Edits to an Antibody Fv Facing a Bacterial Carrier Domain

The target was a carrier domain-containing protein from Bacteria, a small helical fold of a family that ferries tethered chemical groups between enzymes. The binder was an antibody Fv, one heavy-chain and one light-chain variable domain. Residues are numbered sequentially along each chain, not by an antibody scheme.

Target sequence: MRETNLDPAIKAIFGQVFEVRPEEITNQTRRGDLERWDSLGHLVLLEALREEFRIEIEPEQALEMETVGDVKRVVTTLLNEKDSR

Starting design: VH: EVQLVESGAEVKKPGASVKVSCKASGYTSTSYVIHWVRQAPGQRLEWMGWISMADGDLKYSQKFQDRVTITRDTSASTAYMELSSLRSEDTAIYYCARVDFRVKRGPGITLVITEIYWGQGTLVTVSS VL: QSALTQPASVSGSPGQSITISCTGTSSDVGDYGGVSWFQQHPGKAPKLMLYDDSKRPSGVSSRFSGSKSGNTASLTISGLQAEDEADYYCSSFTSSFIMVFGGGTKLTVL

The two are predicted to dock like this:
């Protein structure tokens, strides 16, 4: 089981992609709360996560990402699956 | 390798609608966006809109937004473009295109286009 | 709306080099994903010849090269051949991921 805290890395990605300060973001922050988290912003986020964490995100998993907390959960799950292989 | 295969040519009368399909195969992409672009005879390429295959969200060209509907069927890896209230000037080849990109993180975000795949084109002829 | 400007036509003889220009604003030419170049023969879909200003996809001849300086991108074809006779389009993306196209350049090989 991976125990690394992903919060700083994910918040840094959110800050870069959506042009916000990382401290403005909580686990409850959602797509409607950030102006730049539109359809294109979501695609850019997915690609940034893929490059940073070297994971493959399926469309179904991308749809699960409604909040920052959801993003962290999905990334954690994918990293744990990758490490156990 | 990614391949985009479009539906066959259509002949329509003014006032009708046409729906063109674009099926992706060989899919390994990091991008989930399909663009629609048309080209009237002897004219430049004209962008119509794009759809995210990931969540179905859309961007339409302002010129076409009142007449175009872009949809997707995720289970079939297929995007659709429907153009209504056809006129003779809508006679064109309609292309789907998939644009792949990567993201580079430095002080900010840089998009790097890595590939563009085109369908073979669908000729739509509008004649009385 | 933003537009990319290309010459309407260029010509060259077999074996020569030619250059096609593509000029826009800074937001049109370099801000999102760089400039792409397409070759289009009559009745065919566009074919990607260059992306990110100067990179060639697999299978594209090294005779095709690209560059960008300021707000102008350039496609250079060296060792001109008869099959290079086609229409050439430059393209870029806006910050909303809208594809922007140049008006096209007809290349004639004399």
């Amino acid at each position: 089981m991976r125990e690394t805290n992903l919060d700083p890395a994910i918040k840094a990605i959110f800050g870069q992609v959506f042009e916000v300060r990382p401290e403005e973001i909580t686990n409850q922050t959602r797509r409607g709360d950030l102006e730049r988290w539109d359809s294109l912003g979501h695609l850019v986020l997915l690609e940034a996560l893929r490059e940073e964490f070297r994971i493959e995100i399926e469309p179904e998993q991308a749809l699960e990402m409604e909040t920052v907390g959801d993003v962290k959960r999905v990334v954690t799950t994918l990293l744990n699956e990758k490490d156990s292989r | 390798e990614v391949q985009l295969v479009e539906s066959g040519a259509e002949v329509k009368k003014p006032g009708a609608s046409v729906k063109v399909s674009c099926k992706a195969s060989g899919y390994t992409s990091t991008s989930y966006v399909i663009h629609w672009v048309r080209q009237a005879p002897g004219q430049r390429l004209e962008w119509m809109g794009w759809i995210s295959m990931a969540d179905g969200d859309l961007k339409y060209s302002q010129k076409f937004q009142d007449r175009v509907t872009i949809t997707r069927d995720t289970s079939a890896s297929t995007a659709y473009m429907e153009l209504s209230s056809l006129r003779s000037e809508d006679t064109a080849i309609y292309y789907c295109a998939r644009v792949d990109f990567r993201v580079k993180r430095g002080p900010g975000i840089t998009l790097v286009i890595t590939e563009i795949y085109w369908g073979q084109g669908t000729l739509v002829t509008v004649s009385s | 709306q933003s537009a990319l400007t290309q010459p309407a036509s260029v010509s060259g003889s077999p074996g020569q080099s030619i250059t096609i220009s593509c000029t826009g604003t800074s937001s049109d030419v370099g801000d999102y994903g760089g400039v792409s170049w397409f070759q289009q023969h009559p009745g065919k879909a566009p074919k990607l010849m260059l992306y990110d200003d100067s990179k060639r996809p697999s299978g594209v001849s090294s005779r095709f090269s690209g560059s960008k300086s300021g707000n102008t991108a350039s496609l250079t074809i060296s060792g001109l051949q008869a099959e290079d006779e086609a229409d050439y389009y430059c393209s870029s993306f806006t910050s909303s991921f809208i594809m922007v196209f140049g008006g096209g350049t007809k290349l004639t090989v004399l």

The structures were modelled, and whether each edit helped or hurt was likewise computed, never tested at the bench.

In the starting pose the heavy-chain did most of the work. In CDR-H1, Val33 lay against the target's Leu43. In CDR-H2, Trp50 covered target Ser39 and Leu40, Asp55 formed a salt bridge with target Arg31, and Asp57 hydrogen-bonded to target Ser39. In CDR-H3, Phe101 met target Leu43 and Glu47, Arg102 and Arg105 paired with target glutamates, and Ile109 sat on target Gln16 and Val17. The light-chain added Phe97, against target Leu40.

Each mutant below was built on the best design so far and compared with it.

Trial 1. Introduce heavy-chain p.Tyr32Phe and what you get is, by prediction, no clear shift in binding. The best design so far remained the start. This CDR-H1 tyrosine had only grazed target Leu43, and the phenylalanine made no steady contact. Heavy-chain Trp50 also lost its packing on target Leu40. The small change fits a side chain that contributed little directly.

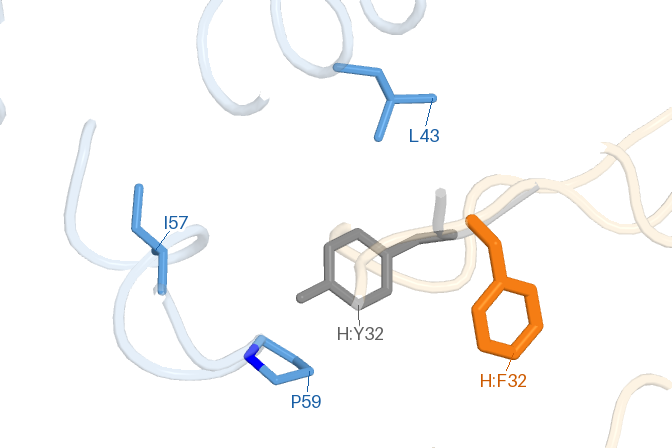
Heavy-chain p.Tyr32Phe, with the old side chain in gray, the new one in orange and target Leu43, Ile57 and Pro59 in blue. In every panel, a dashed line is a polar contact in that particular model; the text goes by what most predictions agree on, which may be fewer bonds.

Trial 2. Note on heavy-chain p.Asp57Asn: binding was predicted to stay about where it was, and the edit was not kept. The CDR-H2 aspartate had hydrogen-bonded to target Ser39 and rested against it. Asparagine kept the packing but not the hydrogen bond. Its side chain is still polar, which may be why the loss cost little.

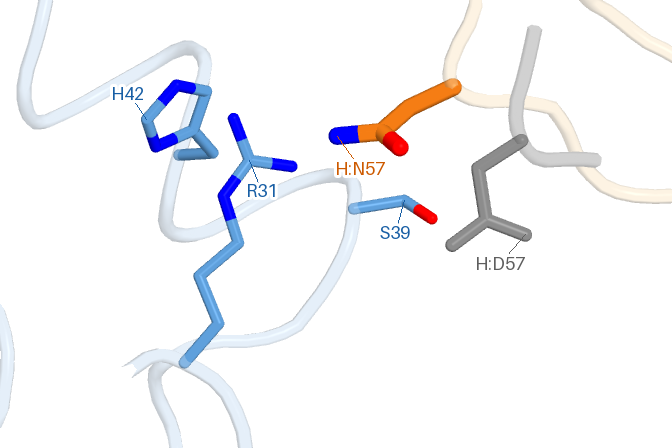
Heavy-chain p.Asp57Asn, shown with target Arg31, Ser39 and His42.

Trial 3. Given heavy-chain p.Ile109Leu, the variant was expected to roughly equal the best design so far, which stayed in place. Ile109, in CDR-H3, had lain on target Gln16 and Val17. Leucine kept both and also reached target Val44. The two side chains are similar in size and equally greasy, so a near tie is unsurprising.

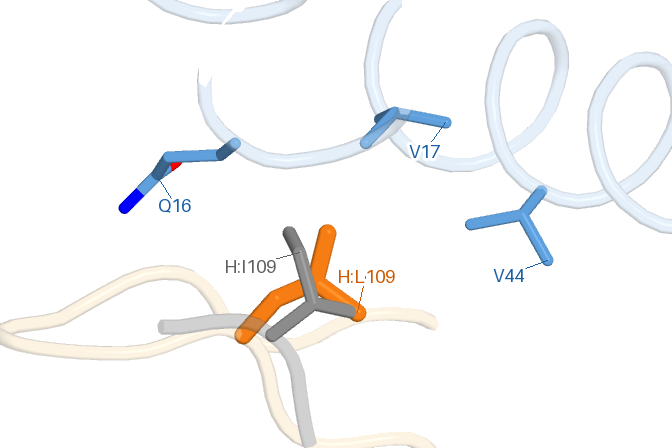
Heavy-chain p.Ile109Leu, shown with target Gln16, Val17 and Val44.

Trial 4. Carrying heavy-chain p.Thr30Asn, the binder was predicted to bind about like the best design so far, and the edit was set aside. The CDR-H1 threonine had only light contact with target Glu47 and Arg50, whereas asparagine settled against target Pro59. One modest contact probably replaced another.

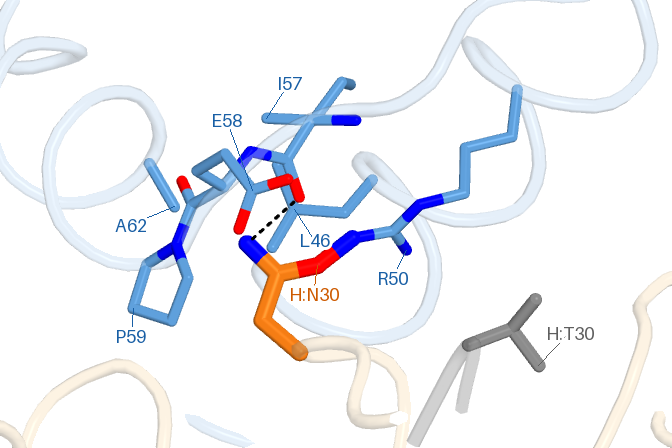
Heavy-chain p.Thr30Asn, with the old binder laid onto the new pose, near target Leu46, Arg50, Ile57, Glu58, Pro59 and Ala62.

Trial 5. Introduce heavy-chain p.Ala54Thr together with heavy-chain p.Ile109Leu and what you get is, again by prediction, no clear shift in binding. Neither edit was carried forward. In CDR-H2, Ala54 had skimmed target Leu43, Pro59 and Leu63; threonine skimmed these plus Leu46 and Ala62, without settling on any. Leu109 again added target Val44 to its packing on Gln16 and Val17. Threonine may simply be too small to fill the space here.

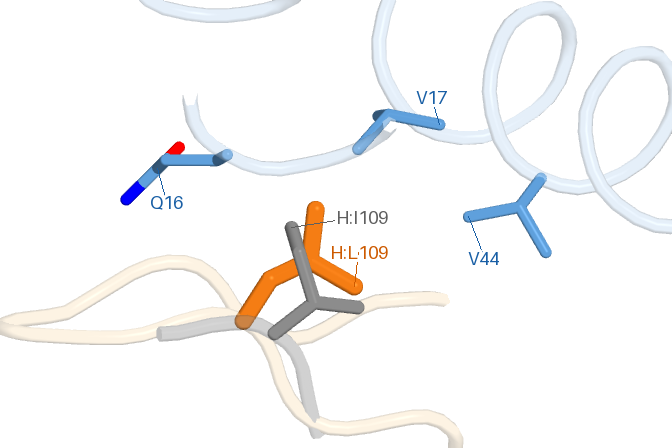
Heavy-chain p.Ile109Leu from the double mutant, shown with target Gln16, Val17 and Val44.

Trial 6. Note on heavy-chain p.Tyr32Val: binding was predicted to hold roughly steady, so the best design so far did not change. The tyrosine's faint touch on target Leu43 disappeared, and valine found no lasting partner. As with phenylalanine, this suggests that position 32 has little direct role.

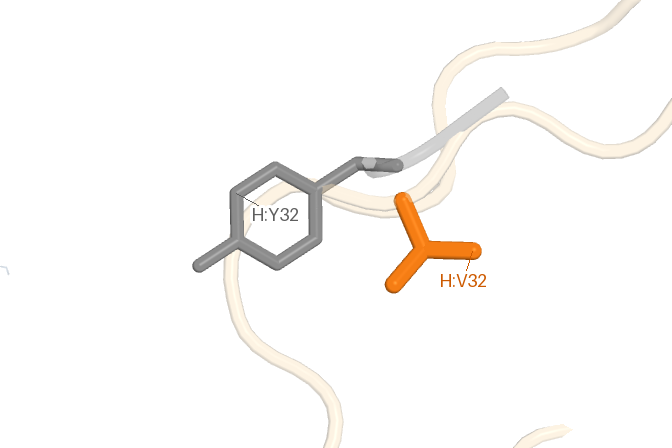
Heavy-chain p.Tyr32Val, with the old binder laid onto the new pose and no target residue close enough to be drawn.

Trial 7. Given light-chain p.Ser96Gly, the variant was expected to come out about equal to the best design so far, and it was not adopted. This CDR-L3 residue brushed target Leu40 before and after. Elsewhere, heavy-chain Thr30 gained a hydrogen bond to the backbone of target Ile57, while heavy-chain Trp50 lost target Leu40 and heavy-chain Arg105 lost its packing on target Ile13. These gains and losses may have offset one another.

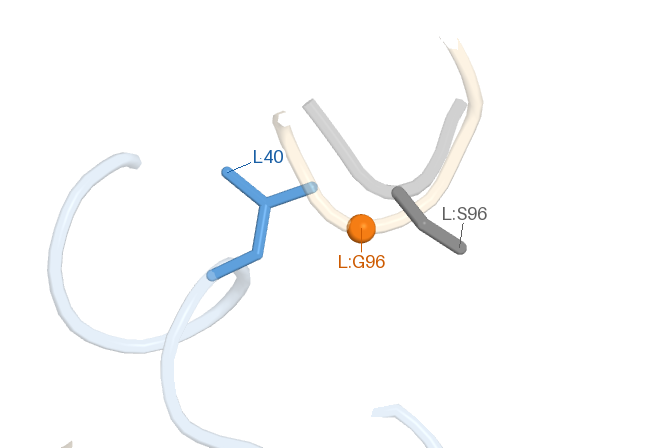
Light-chain p.Ser96Gly, shown with target Leu40.

Trial 8. Carrying heavy-chain p.Tyr32Met and heavy-chain p.Val99Pro, the binder was predicted to bind better than the best design so far, and it took that place. Neither new side chain held a steady contact with the target. Heavy-chain Asp55 gained a hydrogen bond to target Ser39, while Trp50 lost its packing on target Leu40. The contacts do not fully explain the gain, and the two edits were never separated, so neither can be credited alone.

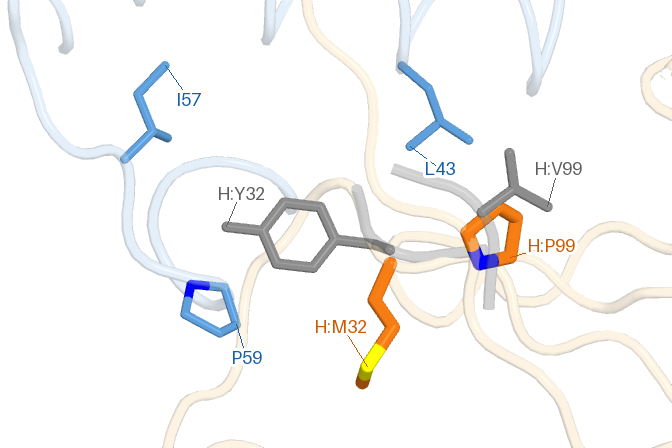
Heavy-chain p.Tyr32Met and p.Val99Pro, shown with target Leu43, Ile57 and Pro59.

Trial 9. Introduce heavy-chain p.Ala54Ser and what you get is, as modelled, no clear shift in binding; alanine stayed. Both residues made only slight contact with target Leu43 and Leu63. Serine is nearly as small as alanine, so it probably could not cover more of this greasy surface.

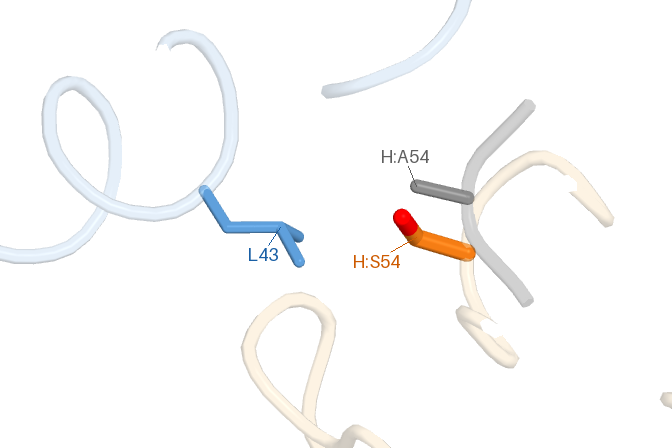
Heavy-chain p.Ala54Ser, shown with target Leu43.

Trial 10. Note on heavy-chain p.Ser31Lys: binding was predicted to stay about the same, and serine was retained. In CDR-H1, Ser31 had no steady contact, while the lysine formed a salt bridge with target Glu47. The charges are well matched, yet the new pair brought no clear benefit; the contacts do not say why.

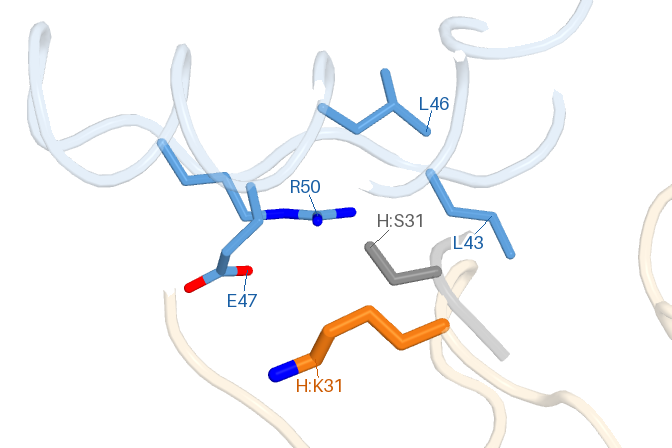
Heavy-chain p.Ser31Lys, shown with target Leu43, Leu46, Glu47 and Arg50.

Trial 11. Given heavy-chain p.Asp57Val, the variant was expected to fall short of the best design so far, and it was dropped. Valine still rested on target Ser39, but the hydrogen bond from Asp57 was gone, as was the one from neighboring Asp55 to the same serine. Asparagine had also lost the first bond at little cost, so the likelier problem is a wholly nonpolar side chain beside a polar one.

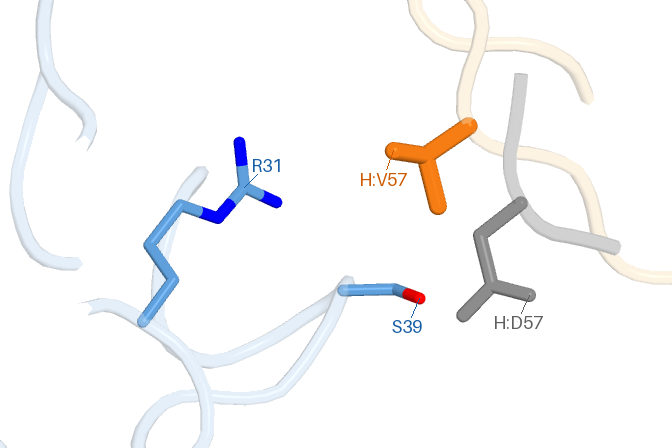
Heavy-chain p.Asp57Val, shown with target Arg31 and Ser39.

Trial 12. Carrying heavy-chain p.Ala54Tyr, the binder was predicted to bind better than the best design so far, and it became the new reference. Where alanine had grazed target Leu43 and Leu63, tyrosine packed on both and on target His42. It also hydrogen-bonded to target Arg31 and to the backbone of target Ser39. A large aromatic ring with a polar hydroxyl plausibly suits a patch that mixes greasy and polar groups.

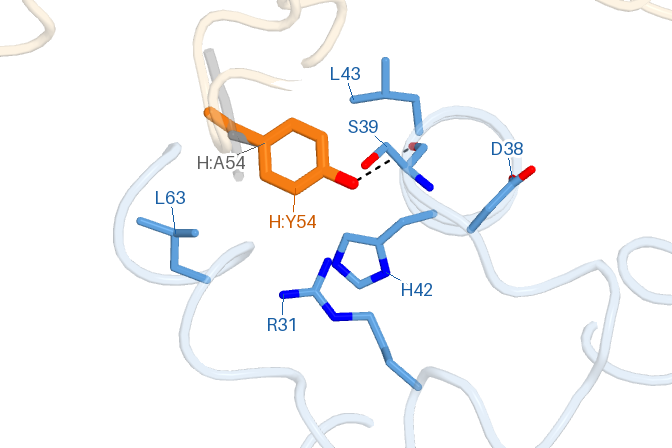
Heavy-chain p.Ala54Tyr, shown with target Arg31, Asp38, Ser39, His42, Leu43 and Leu63.

Trial 13. Introduce heavy-chain p.Ser31Val and what you get is, on the computed ranking, no clear shift in binding. Serine stayed. Valine picked up packing on target Leu46 where serine had no steady contact. As with lysine, a new contact here did not translate into a clear predicted gain.

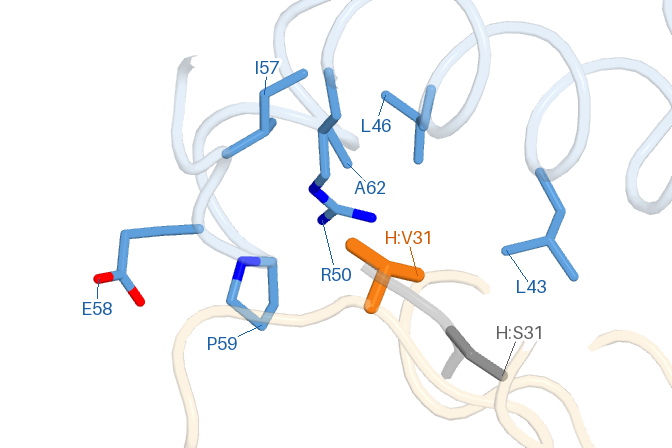
Heavy-chain p.Ser31Val, with the old binder laid onto the new pose, near target Leu43, Leu46, Arg50, Ile57, Glu58, Pro59 and Ala62.

Trial 14. Note on heavy-chain p.Asp55Asn: binding was predicted to go down, so the aspartate was kept. Asp55 had hydrogen-bonded to target Ser39; asparagine made only slight contact there. Heavy-chain Tyr54 also exchanged its hydrogen bond to the Ser39 backbone for one to target His42. Losing a negative charge near target Arg31 may have contributed.

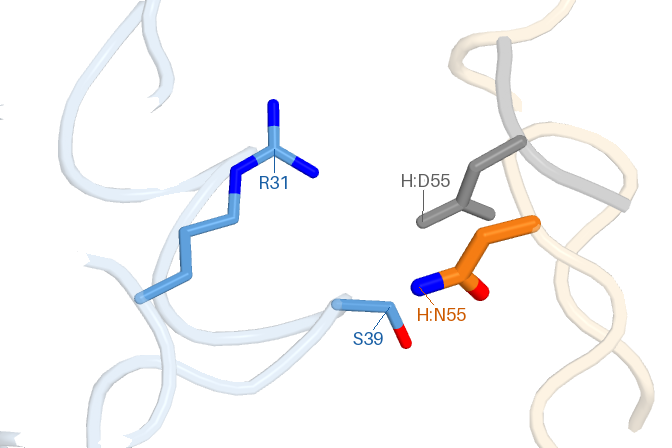
Heavy-chain p.Asp55Asn, shown with target Arg31 and Ser39.

Trial 15. Given heavy-chain p.Thr30Asn, now on the updated background, the variant was expected to perform about as well as the best design so far, which was left unchanged. Threonine had hydrogen-bonded to target Glu47 and packed on target Ile57. Asparagine kept the hydrogen bond but packed on Glu47 instead. Both are small polar residues, which fits the similar result.

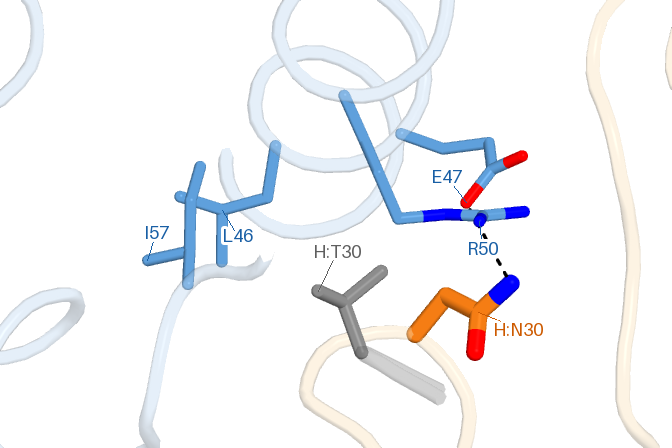
Heavy-chain p.Thr30Asn on the later background, shown with target Leu46, Glu47, Arg50 and Ile57.

Trial 16. Carrying heavy-chain p.Ser52Ile, the binder was predicted to bind far better than the best design so far, and it was carried forward. The CDR-H2 serine had made no steady contact; isoleucine packed on target Ser39 and Leu43. Heavy-chain Tyr54 gave up target Leu43 but gained Leu46, Pro59 and Ala62, while Arg105 lost its contacts with target Gln16. The added greasy surface is the likeliest source of the gain.

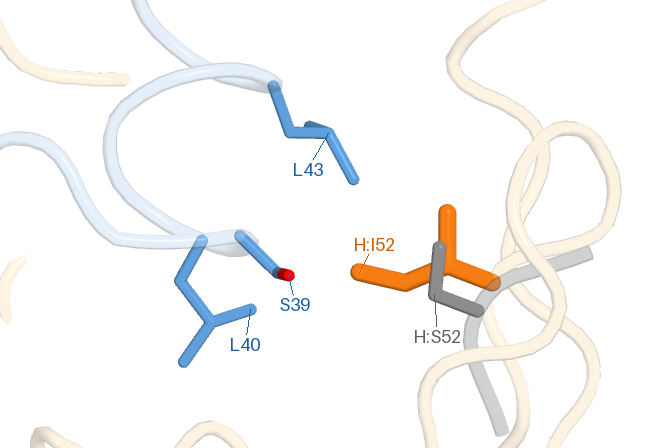
Heavy-chain p.Ser52Ile, shown with target Ser39, Leu40 and Leu43.

Trial 17. Introduce heavy-chain p.Ile113Pro and what you get is a predicted decline in binding; isoleucine was kept. Neither residue touched the target steadily. Even so, Phe101 lost target Leu43, Arg105 lost its salt bridge with target Glu52, and Ile109 lost a backbone-to-backbone hydrogen bond with target Gln16, though Arg105 regained a hydrogen bond to Gln16. Proline restricts the backbone, so it may have disturbed the CDR-H3 loop.

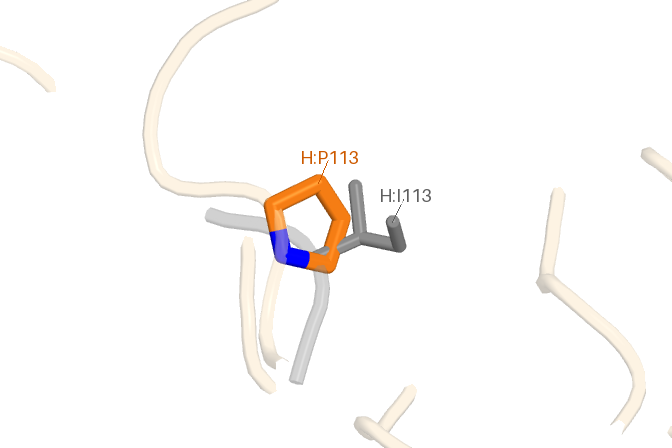
Heavy-chain p.Ile113Pro, with no target residue close enough to be drawn.

The overall best was therefore the mutant from trial 16, with heavy-chain p.Tyr32Met, p.Ser52Ile, p.Ala54Tyr and p.Val99Pro and an unchanged light-chain. It was predicted to bind far better than the start.

Final design: VH: EVQLVESGAEVKKPGASVKVSCKASGYTSTSMVIHWVRQAPGQRLEWMGWIIMYDGDLKYSQKFQDRVTITRDTSASTAYMELSSLRSEDTAIYYCARPDFRVKRGPGITLVITEIYWGQGTLVTVSS VL: QSALTQPASVSGSPGQSITISCTGTSSDVGDYGGVSWFQQHPGKAPKLMLYDDSKRPSGVSSRFSGSKSGNTASLTISGLQAEDEADYYCSSFTSSFIMVFGGGTKLTVL

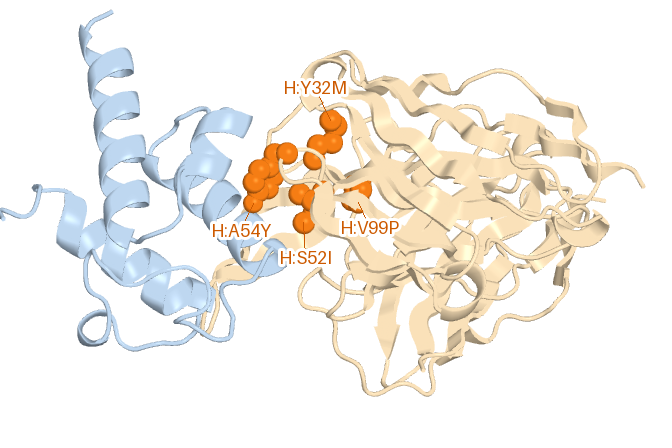
The whole final complex, with the target in pale blue, the binder in pale orange and the side chains that differ from the start as orange spheres.

What this target wants from a binder, as far as the predictions go, is a well-filled CDR-H2. They favored isoleucine at heavy-chain position 52, against target Ser39 and Leu43, and tyrosine at position 54, which in the final model lay across target His42, Leu46, Pro59, Ala62 and Leu63. Smaller residues at 54 gave no clear gain, although threonine was tried only alongside a second edit.

Beside that greasy patch, the predictions favored keeping polarity near target Ser39. Aspartate was preferred to asparagine at position 55. At 57, asparagine was tolerated but valine was not.

In CDR-H3, Phe101 on target Leu43, Arg105 opposite target Glu52 and Ile109 on target Gln16 and Val17 carried much of the modelled contact. Leucine did about as well at 109; 101 and 105 were never varied. Proline at 113 is best avoided, even though that residue does not touch the target.

Methionine at 32 and proline at 99 helped as a pair, for reasons the contacts leave open. Positions 30 and 31 of the heavy-chain and 96 of the light-chain tolerated the changes tried, so a new contact there should not be assumed to improve binding.